# A nanobody against a TonB C-terminal domain

The surface this nanobody covers is a stretch of strand and the face of a neighbouring helix, a mixture of hydrophobic, polar and charged side chains. It belongs to a TonB C-terminal domain-containing protein from a Verrucomicrobiota bacterium.

Target sequence: MSGNITNRGISSVNALGTPLGRYEKILKDSIGSRWYSYVDQKRDLISIGTLQLRFDVDRSGRVKNLKITENTSNESFANICVQSVLESQLPPIPDDLANTLPTEGLEIEGMNFIIYPN

Starting nanobody: QVQLVESGGGPVEAGGSLRLSCAASGRTYSITAWAWFRQAPGKEREFLSVLNSFLGSTSIADSVKGRFTMSRDPAKITVYLQMNGLKPEDTAVYYCAAASNVPPPDYDPSEVYDDWGQGTQVTVSS

This is the structural model for those sequences.
């Protein structure tokens, strides 16, 4: 069983030379580290499919307004994906990015968590 | 959009028991927490119980602790409220509610719900 995390909705500015792109990479890597560990631990409980999350990240790096916007897998998979986001320890948003964001912070419109067939 | 339908209400004698059901349909994958509330005539809506899908725990209001138990059928998109030792004071319309945001760790369990059922009447006679 293999899987991947992709980030929809904001990935059109994937340029590593931008403050947004650099922070998105940090965010994805931090969440991914926990997610892959959970997937490995609980692989017998999760099914093939895709789950999509949306959330905000405030300036301090705290996750807010987390919602499941799609799930074609099972509830155990949803628990893994949500816990991976909630337990990630994101750094504060750097000032050069934060100054461009609304008061609510950075919106992650769609982060996909995917489990592929073998 | 989630649709919630309560059932299982009705008349019951004091000391009796009822089990309420709340079945969900629609975008049910979006449900992150389930709750029961009630509203007696002329009173404000009262929080009774919450089941948080991600913490795996329930919280129950002190006014009904020991008498009411909230549970979920893991095979179905349905939650229950088991009500024992019913009193005339429990007479109310009982509502099921659902949240779509994952509740923050310090959330107020009375305040996070986006979708509500129409309610089911419970009437406890003495």

Every verdict on binding here comes from assessing a predicted interface, so structures and outcomes alike are computed rather than measured. Residues are numbered sequentially along each chain, with no antibody scheme. Each candidate is made from the template, meaning the best design so far. The first template is the starting nanobody, whose binding loops (CDR1, CDR2 and CDR3) have no reliable placement on the target.

## 1. S53R and P105D

Q: Does predicted binding survive S53R and P105D intact?

A: No, it weakens. The mutations add a positive charge to CDR2 and exchange a rigid CDR3 proline for an acid. Neither design docks convincingly, so contacts cannot explain the decline. The template stays.

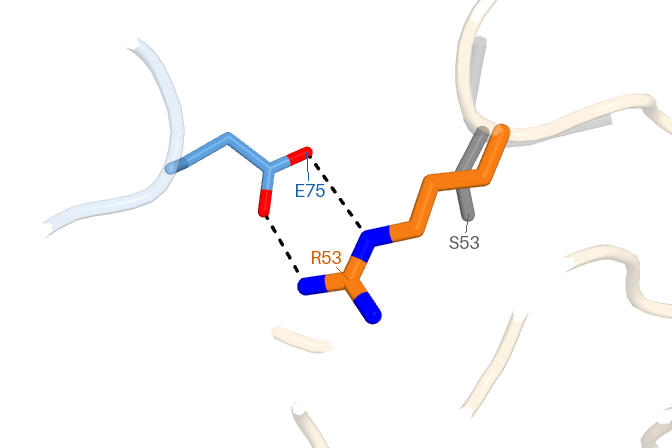
S53R is shown near target E75, with the old side chain gray, the new one orange and target residues blue. These views use one predicted model apiece and draw its polar contacts as dashes; the text counts only contacts that most of the models share.

## 2. N101D and V102I

Q: Does the N101D, V102I candidate show higher predicted affinity than the template?

A: No, lower. In CDR3, an amide becomes an acid and the adjacent valine grows by one carbon. With no dependable structure for either complex, the cause is unclear, and the pair is dropped.

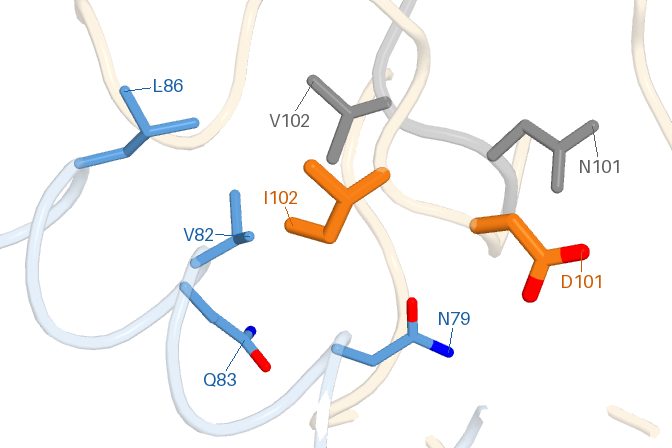
V102I and N101D appear with target N79, V82, Q83 and L86, the template overlaid on the candidate's pose.

## 3. R27Y and N101Y

Q: Is modelled binding to the target enhanced by R27Y and N101Y?

A: No, it is diminished. Tyrosines are common in antibody interfaces, but adding one each to CDR1 and CDR3 leaves this nanobody's position as uncertain as before. We keep the starting sequence.

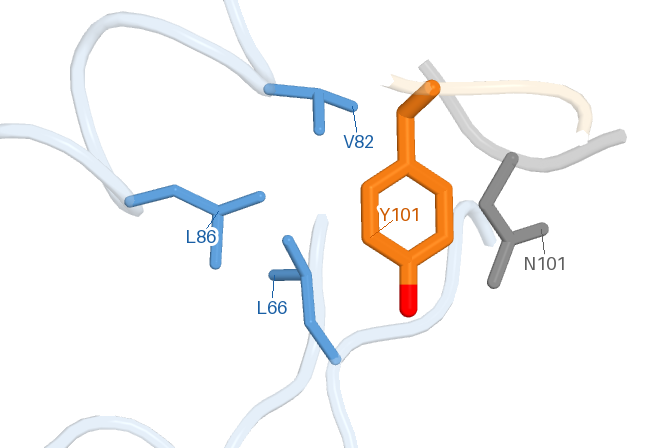
N101Y appears with target L66, V82 and L86, the template overlaid on the candidate's pose.

## 4. Y29F and P103T

Q: Does predicted binding hold up under Y29F and P103T?

A: Yes, and it improves. The nanobody now settles into a definite position. In CDR1, F29 lies against target T69, E70 and N71, while T103 in CDR3 just grazes target V63 through L66.

Losing the hydroxyl may let the ring sit closer without burying a polar group, and losing the proline may let CDR3 adapt to the strand. We cannot divide the credit, and both mutations enter the template.

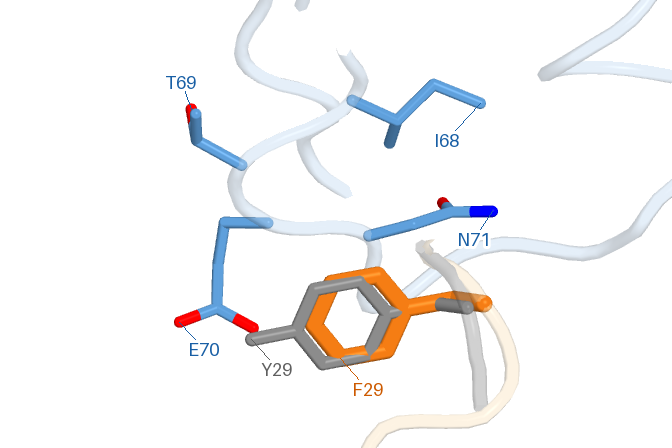
Y29F is shown beside target I68, T69, E70 and N71.

## 5. N101D

Q: Does the N101D candidate show enhanced computed affinity over the new template?

A: No, it is greatly diminished. The template's N101 hydrogen-bonds to target N65 and rests against both N65 and K67. Aspartate has nearly the same shape, and a nearby lysine might seem inviting, yet the docking becomes unreliable. This template may depend on the neutral amide, which can donate a hydrogen bond as aspartate cannot.

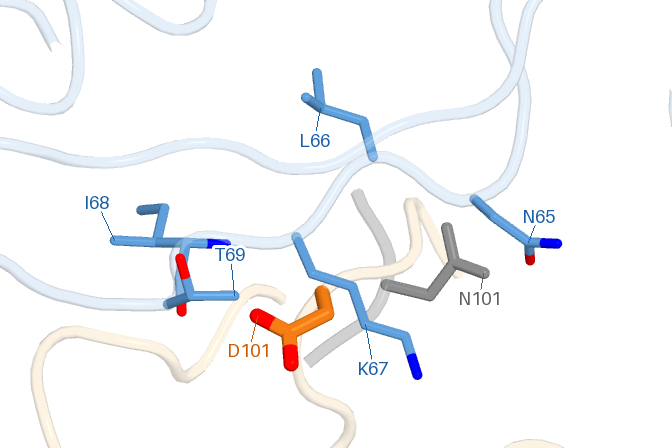
N101D is overlaid on the template's pose beside target N65, L66 and K67.

## 6. F29D

Q: Is predicted binding enhanced by F29D?

A: No, it falls sharply. The ring that covers target T69, E70 and N71 gives way to a short acid, and no clear binding mode remains. Lost packing is a likely cause, perhaps compounded by repulsion from target E70.

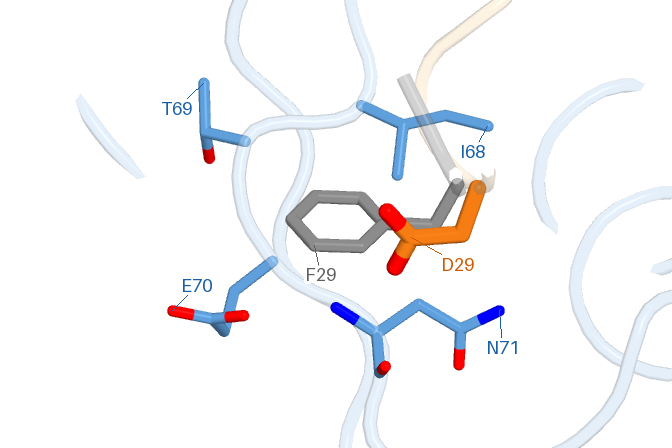
F29D is overlaid on the template's pose beside target I68 through N71.

## 7. R27Y and L55Y

Q: Does modelled binding come through R27Y and L55Y intact?

A: No, it weakens severely. The template's R27 hydrogen-bonds to the backbone of target T69 and forms a salt bridge with E70, whereas L55 in CDR2 has no consistent partner. The candidate cannot be placed with confidence. Tyrosine's inability to keep the charge pair is a plausible reason, though added bulk at binder position 55 may also matter.

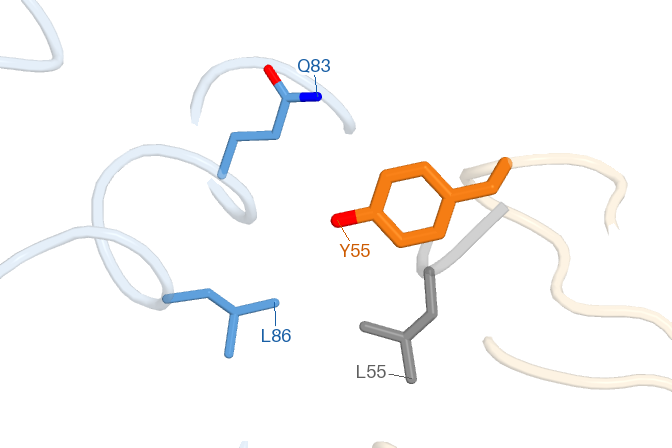
L55Y is overlaid on the template's pose near target Q83 and L86.

## 8. F54V and N101G

Q: Is the F54V, N101G candidate expected to have greater affinity than the template?

A: No, far less. F54 in CDR2 spans the site, touching target I68 on the strand and A78, N79 and V82 on the helix. Valine is hydrophobic too, but probably too short for that span, while glycine removes the binder side chain that bonds to target N65. Either loss could account for the uncertain docking.

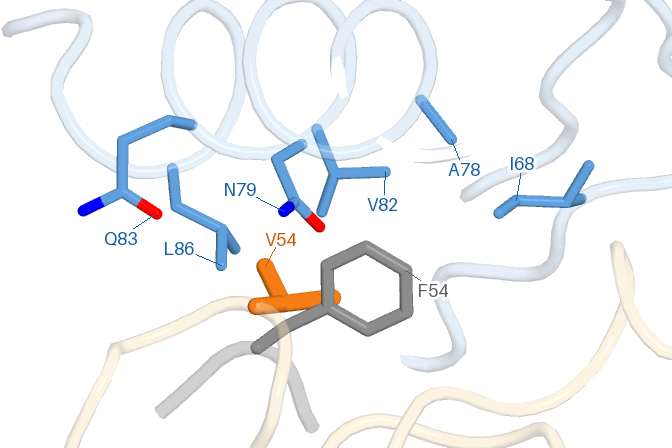
F54V is shown with target I68, A78, N79 and V82.

## 9. F29Y and F54T

Q: Is computed binding strengthened by F29Y and F54T?

A: No, it is much weaker. One mutation returns a hydroxyl to the ring lying on target T69 through N71. The other puts a small polar residue where phenylalanine covers the largely hydrophobic patch around target I68 and V82. The complex is no longer well defined, and both mutations may contribute.

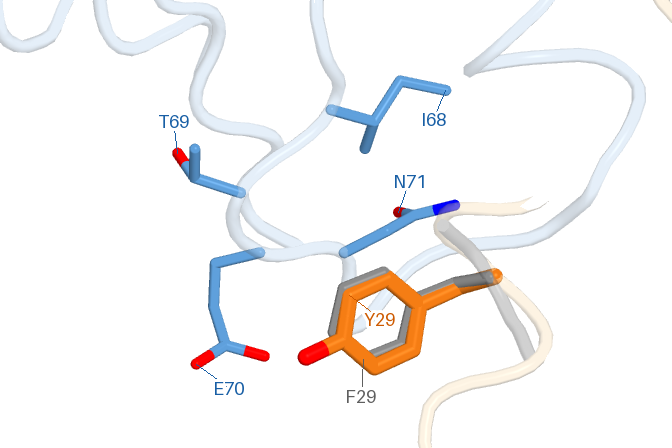
F29Y is overlaid on the template's pose beside target I68 through N71.

## 10. F29V and N101Q

Q: Does predicted binding withstand F29V and N101Q?

A: No, it drops steeply. Each mutation keeps the general chemistry but alters the shape. Valine offers target T69 through N71 less surface than a ring, and glutamine carries its amide one carbon farther out than the asparagine that meets target N65. The pose becomes doubtful, suggesting that geometry matters at one or both positions.

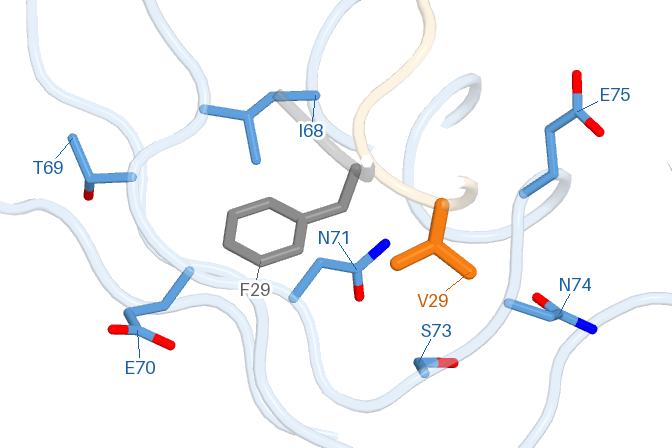
F29V is shown with target I68 through N71 and S73 through E75.

## 11. R27S

Q: Does the R27S candidate show enhanced modelled affinity over the template?

A: No, it is strongly diminished. Serine has neither the charge to pair with target E70 nor arginine's reach toward the T69 backbone, and the nanobody loses its settled position. Because this mutation comes alone, it is direct evidence that the template relies on R27.

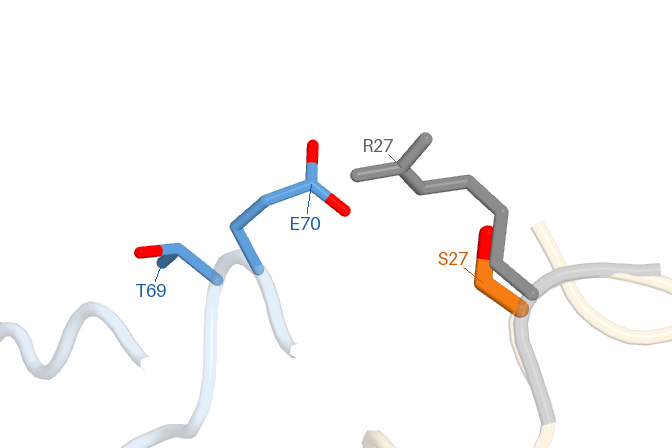
R27S is overlaid on the template's pose beside target T69 and E70.

## 12. V102I and P104A

Q: Is predicted binding to the target enhanced by V102I and P104A?

A: Yes, greatly. Like the valine before it, binder I102 makes a backbone-to-backbone hydrogen bond with target L66 and nestles against L66 and V82. Binder position 104 makes no lasting contact as either proline or alanine. The new interaction arises between them, where T103 gains a hydrogen bond to the backbone of target L66.

Isoleucine may fill the hydrophobic space better, and removing the proline may let the loop lie closer to the strand. Neither is tested alone, and both join the template.

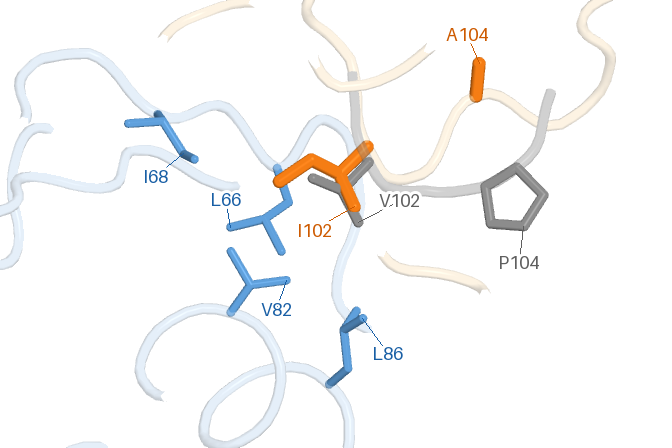
V102I and P104A are shown with target L66, I68, V82 and L86.

## 13. R27Q and I102F

Q: Does computed binding survive R27Q and I102F intact?

A: No, it weakens drastically. In this template, R27 bonds to the backbone of target T69, and I102 sits against target L66 and V82. Glutamine is shorter than arginine and uncharged, and a phenyl ring may fit poorly where isoleucine lies. No trustworthy pose remains to separate these explanations.

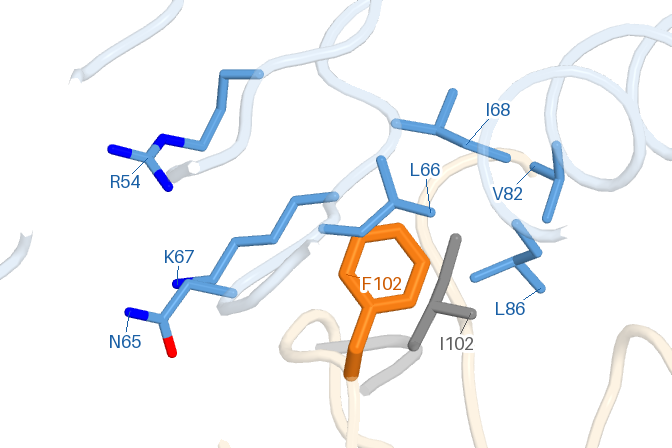
I102F is overlaid on the template's pose among target L66, I68, V82 and L86.

## 14. F29R and I102L

Q: Does the F29R, I102L candidate exceed the template in predicted affinity?

A: No, it falls far short. Arginine could in principle pair with target E70, but it gives up the ring lying along T69 through N71. Leucine matches isoleucine in size but branches differently, which may disturb the fit against target L66 and V82. The docking is unresolved, and we cannot blame either mutation alone.

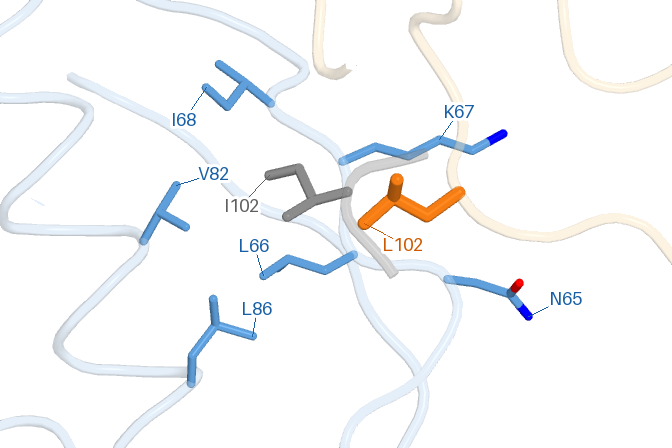
I102L is overlaid on the template's pose among target L66, I68, V82 and L86.

## 15. I102W

Q: Is modelled binding enhanced by I102W?

A: No, it is greatly reduced. With the largest side chain in place of isoleucine, the nanobody has no convincing placement. The space beside target L66 and V82 probably suits a compact residue, and overfilling it could also pull apart the backbone hydrogen bond to L66.

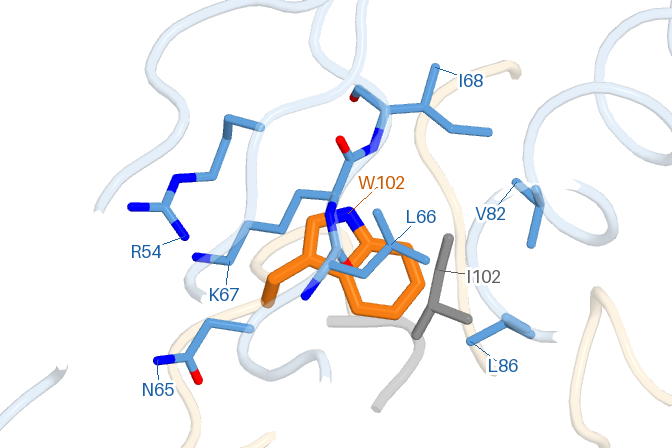
I102W is overlaid on the template's pose among target L66, I68, V82 and L86.

## 16. S53R

Q: Does predicted binding survive S53R intact?

A: Yes, and it improves. S53 in CDR2 has no regular contact with the target, but the longer arginine lies against E75 on the target helix and forms a salt bridge with it. That added charge pair probably explains the gain, and R53 enters the template.

The same mutation appears in candidate 1, where predicted binding declines. There it comes with P105D, on a template with no settled pose, and either difference could hide its value.

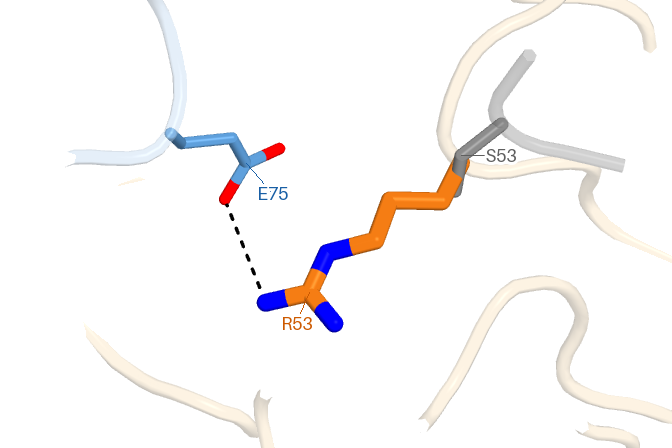
S53R is shown beside target E75.

## 17. S30W and R53N

Q: Does the S30W, R53N candidate show enhanced computed affinity over the template?

A: No, it is much diminished. S30 in CDR1 only brushes target I68, and there may be no room there for tryptophan. Asparagine at binder position 53 cannot keep the salt bridge to target E75. The pose becomes uncertain, and since earlier templates dock without that bridge, its loss is unlikely to be the whole explanation.

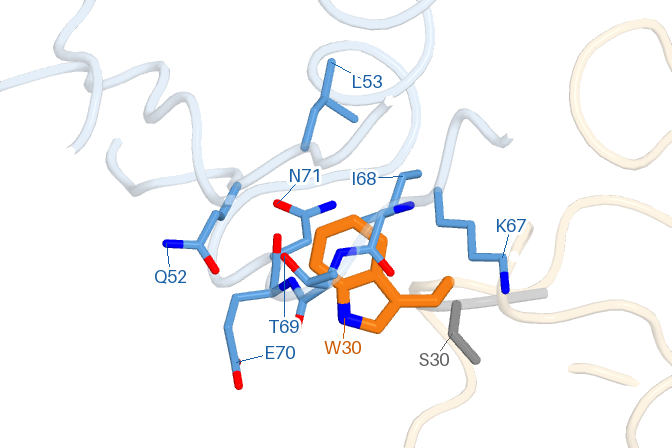
S30W is overlaid on the template's pose near target Q52, L53 and K67 through N71.

## 18. N52Q and N101D

Q: Is predicted binding to the target enhanced by N52Q and N101D?

A: No, it is essentially unaltered. Position 52 in CDR2 has no persistent target contact in either form. Binder D101 still rests against target N65, but trades asparagine's hydrogen bond to that residue for one to the backbone of target L66.

Recall how costly N101D is in candidate 5. The interactions gained since then may hold the nanobody firmly enough to accommodate it, although a contribution from N52Q cannot be excluded. The template stays as it is.

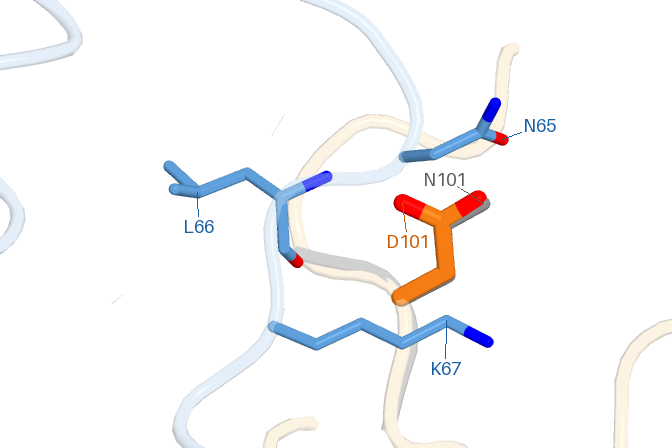
N101D is shown beside target N65, L66 and K67.

## The resulting design

The best design is candidate 16, which carries Y29F, S53R, V102I, P103T and P104A. Its predicted binding is far better than that of the starting nanobody, and its interface is modelled with confidence.

Final sequence: QVQLVESGGGPVEAGGSLRLSCAASGRTFSITAWAWFRQAPGKEREFLSVLNRFLGSTSIADSVKGRFTMSRDPAKITVYLQMNGLKPEDTAVYYCAAASNITAPDYDPSEVYDDWGQGTQVTVSS

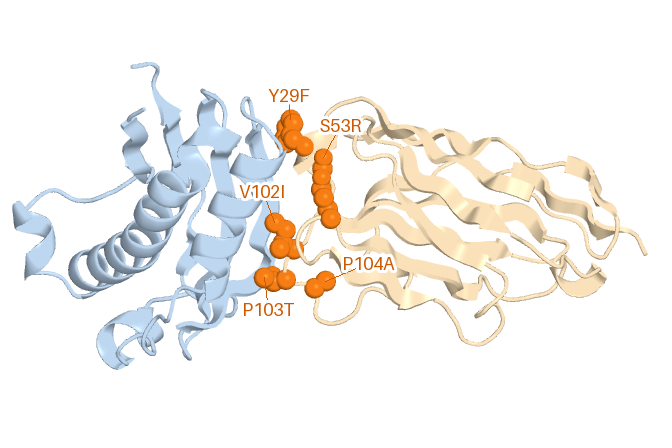
The whole complex is shown with the target pale blue, the nanobody pale orange and the side chains that differ from the start as orange spheres.

## What this target wants from a binder

At the target's T69 through N71, the predictions favor a long positive side chain and a plain aromatic ring from CDR1. Binder R27 bonds to the T69 backbone and pairs with E70, while F29 lies across all three residues.

Along target V63 through L66, they favor a CDR3 that hydrogen-bonds to the strand. Binder N101 meets N65, and T103 bonds to the backbone of N65 and L66. Between them, the compact, branched I102 pairs its backbone with L66 and fits against target L66, I68 and V82. The favored loop lacks prolines at 103 and 104, though neither replacement is tested alone.

On the helix, they favor hydrophobic cover with positive charge beside it. Binder F54 links target A78, N79 and V82 to I68 on the strand, while R53 and the framework residue R72 both form salt bridges with target E75.

The clearest things to avoid in the binder are serine at 27, aspartate at 29 and tryptophan at 102. Smaller residues at 54, tryptophan at 30 and the other departures from R27, F29 and I102 are also disfavored, but only as parts of pairs. Aspartate at 101 is costly in one setting and tolerated in another, so the predictions support keeping asparagine there and judging each mutation on the template that will carry it.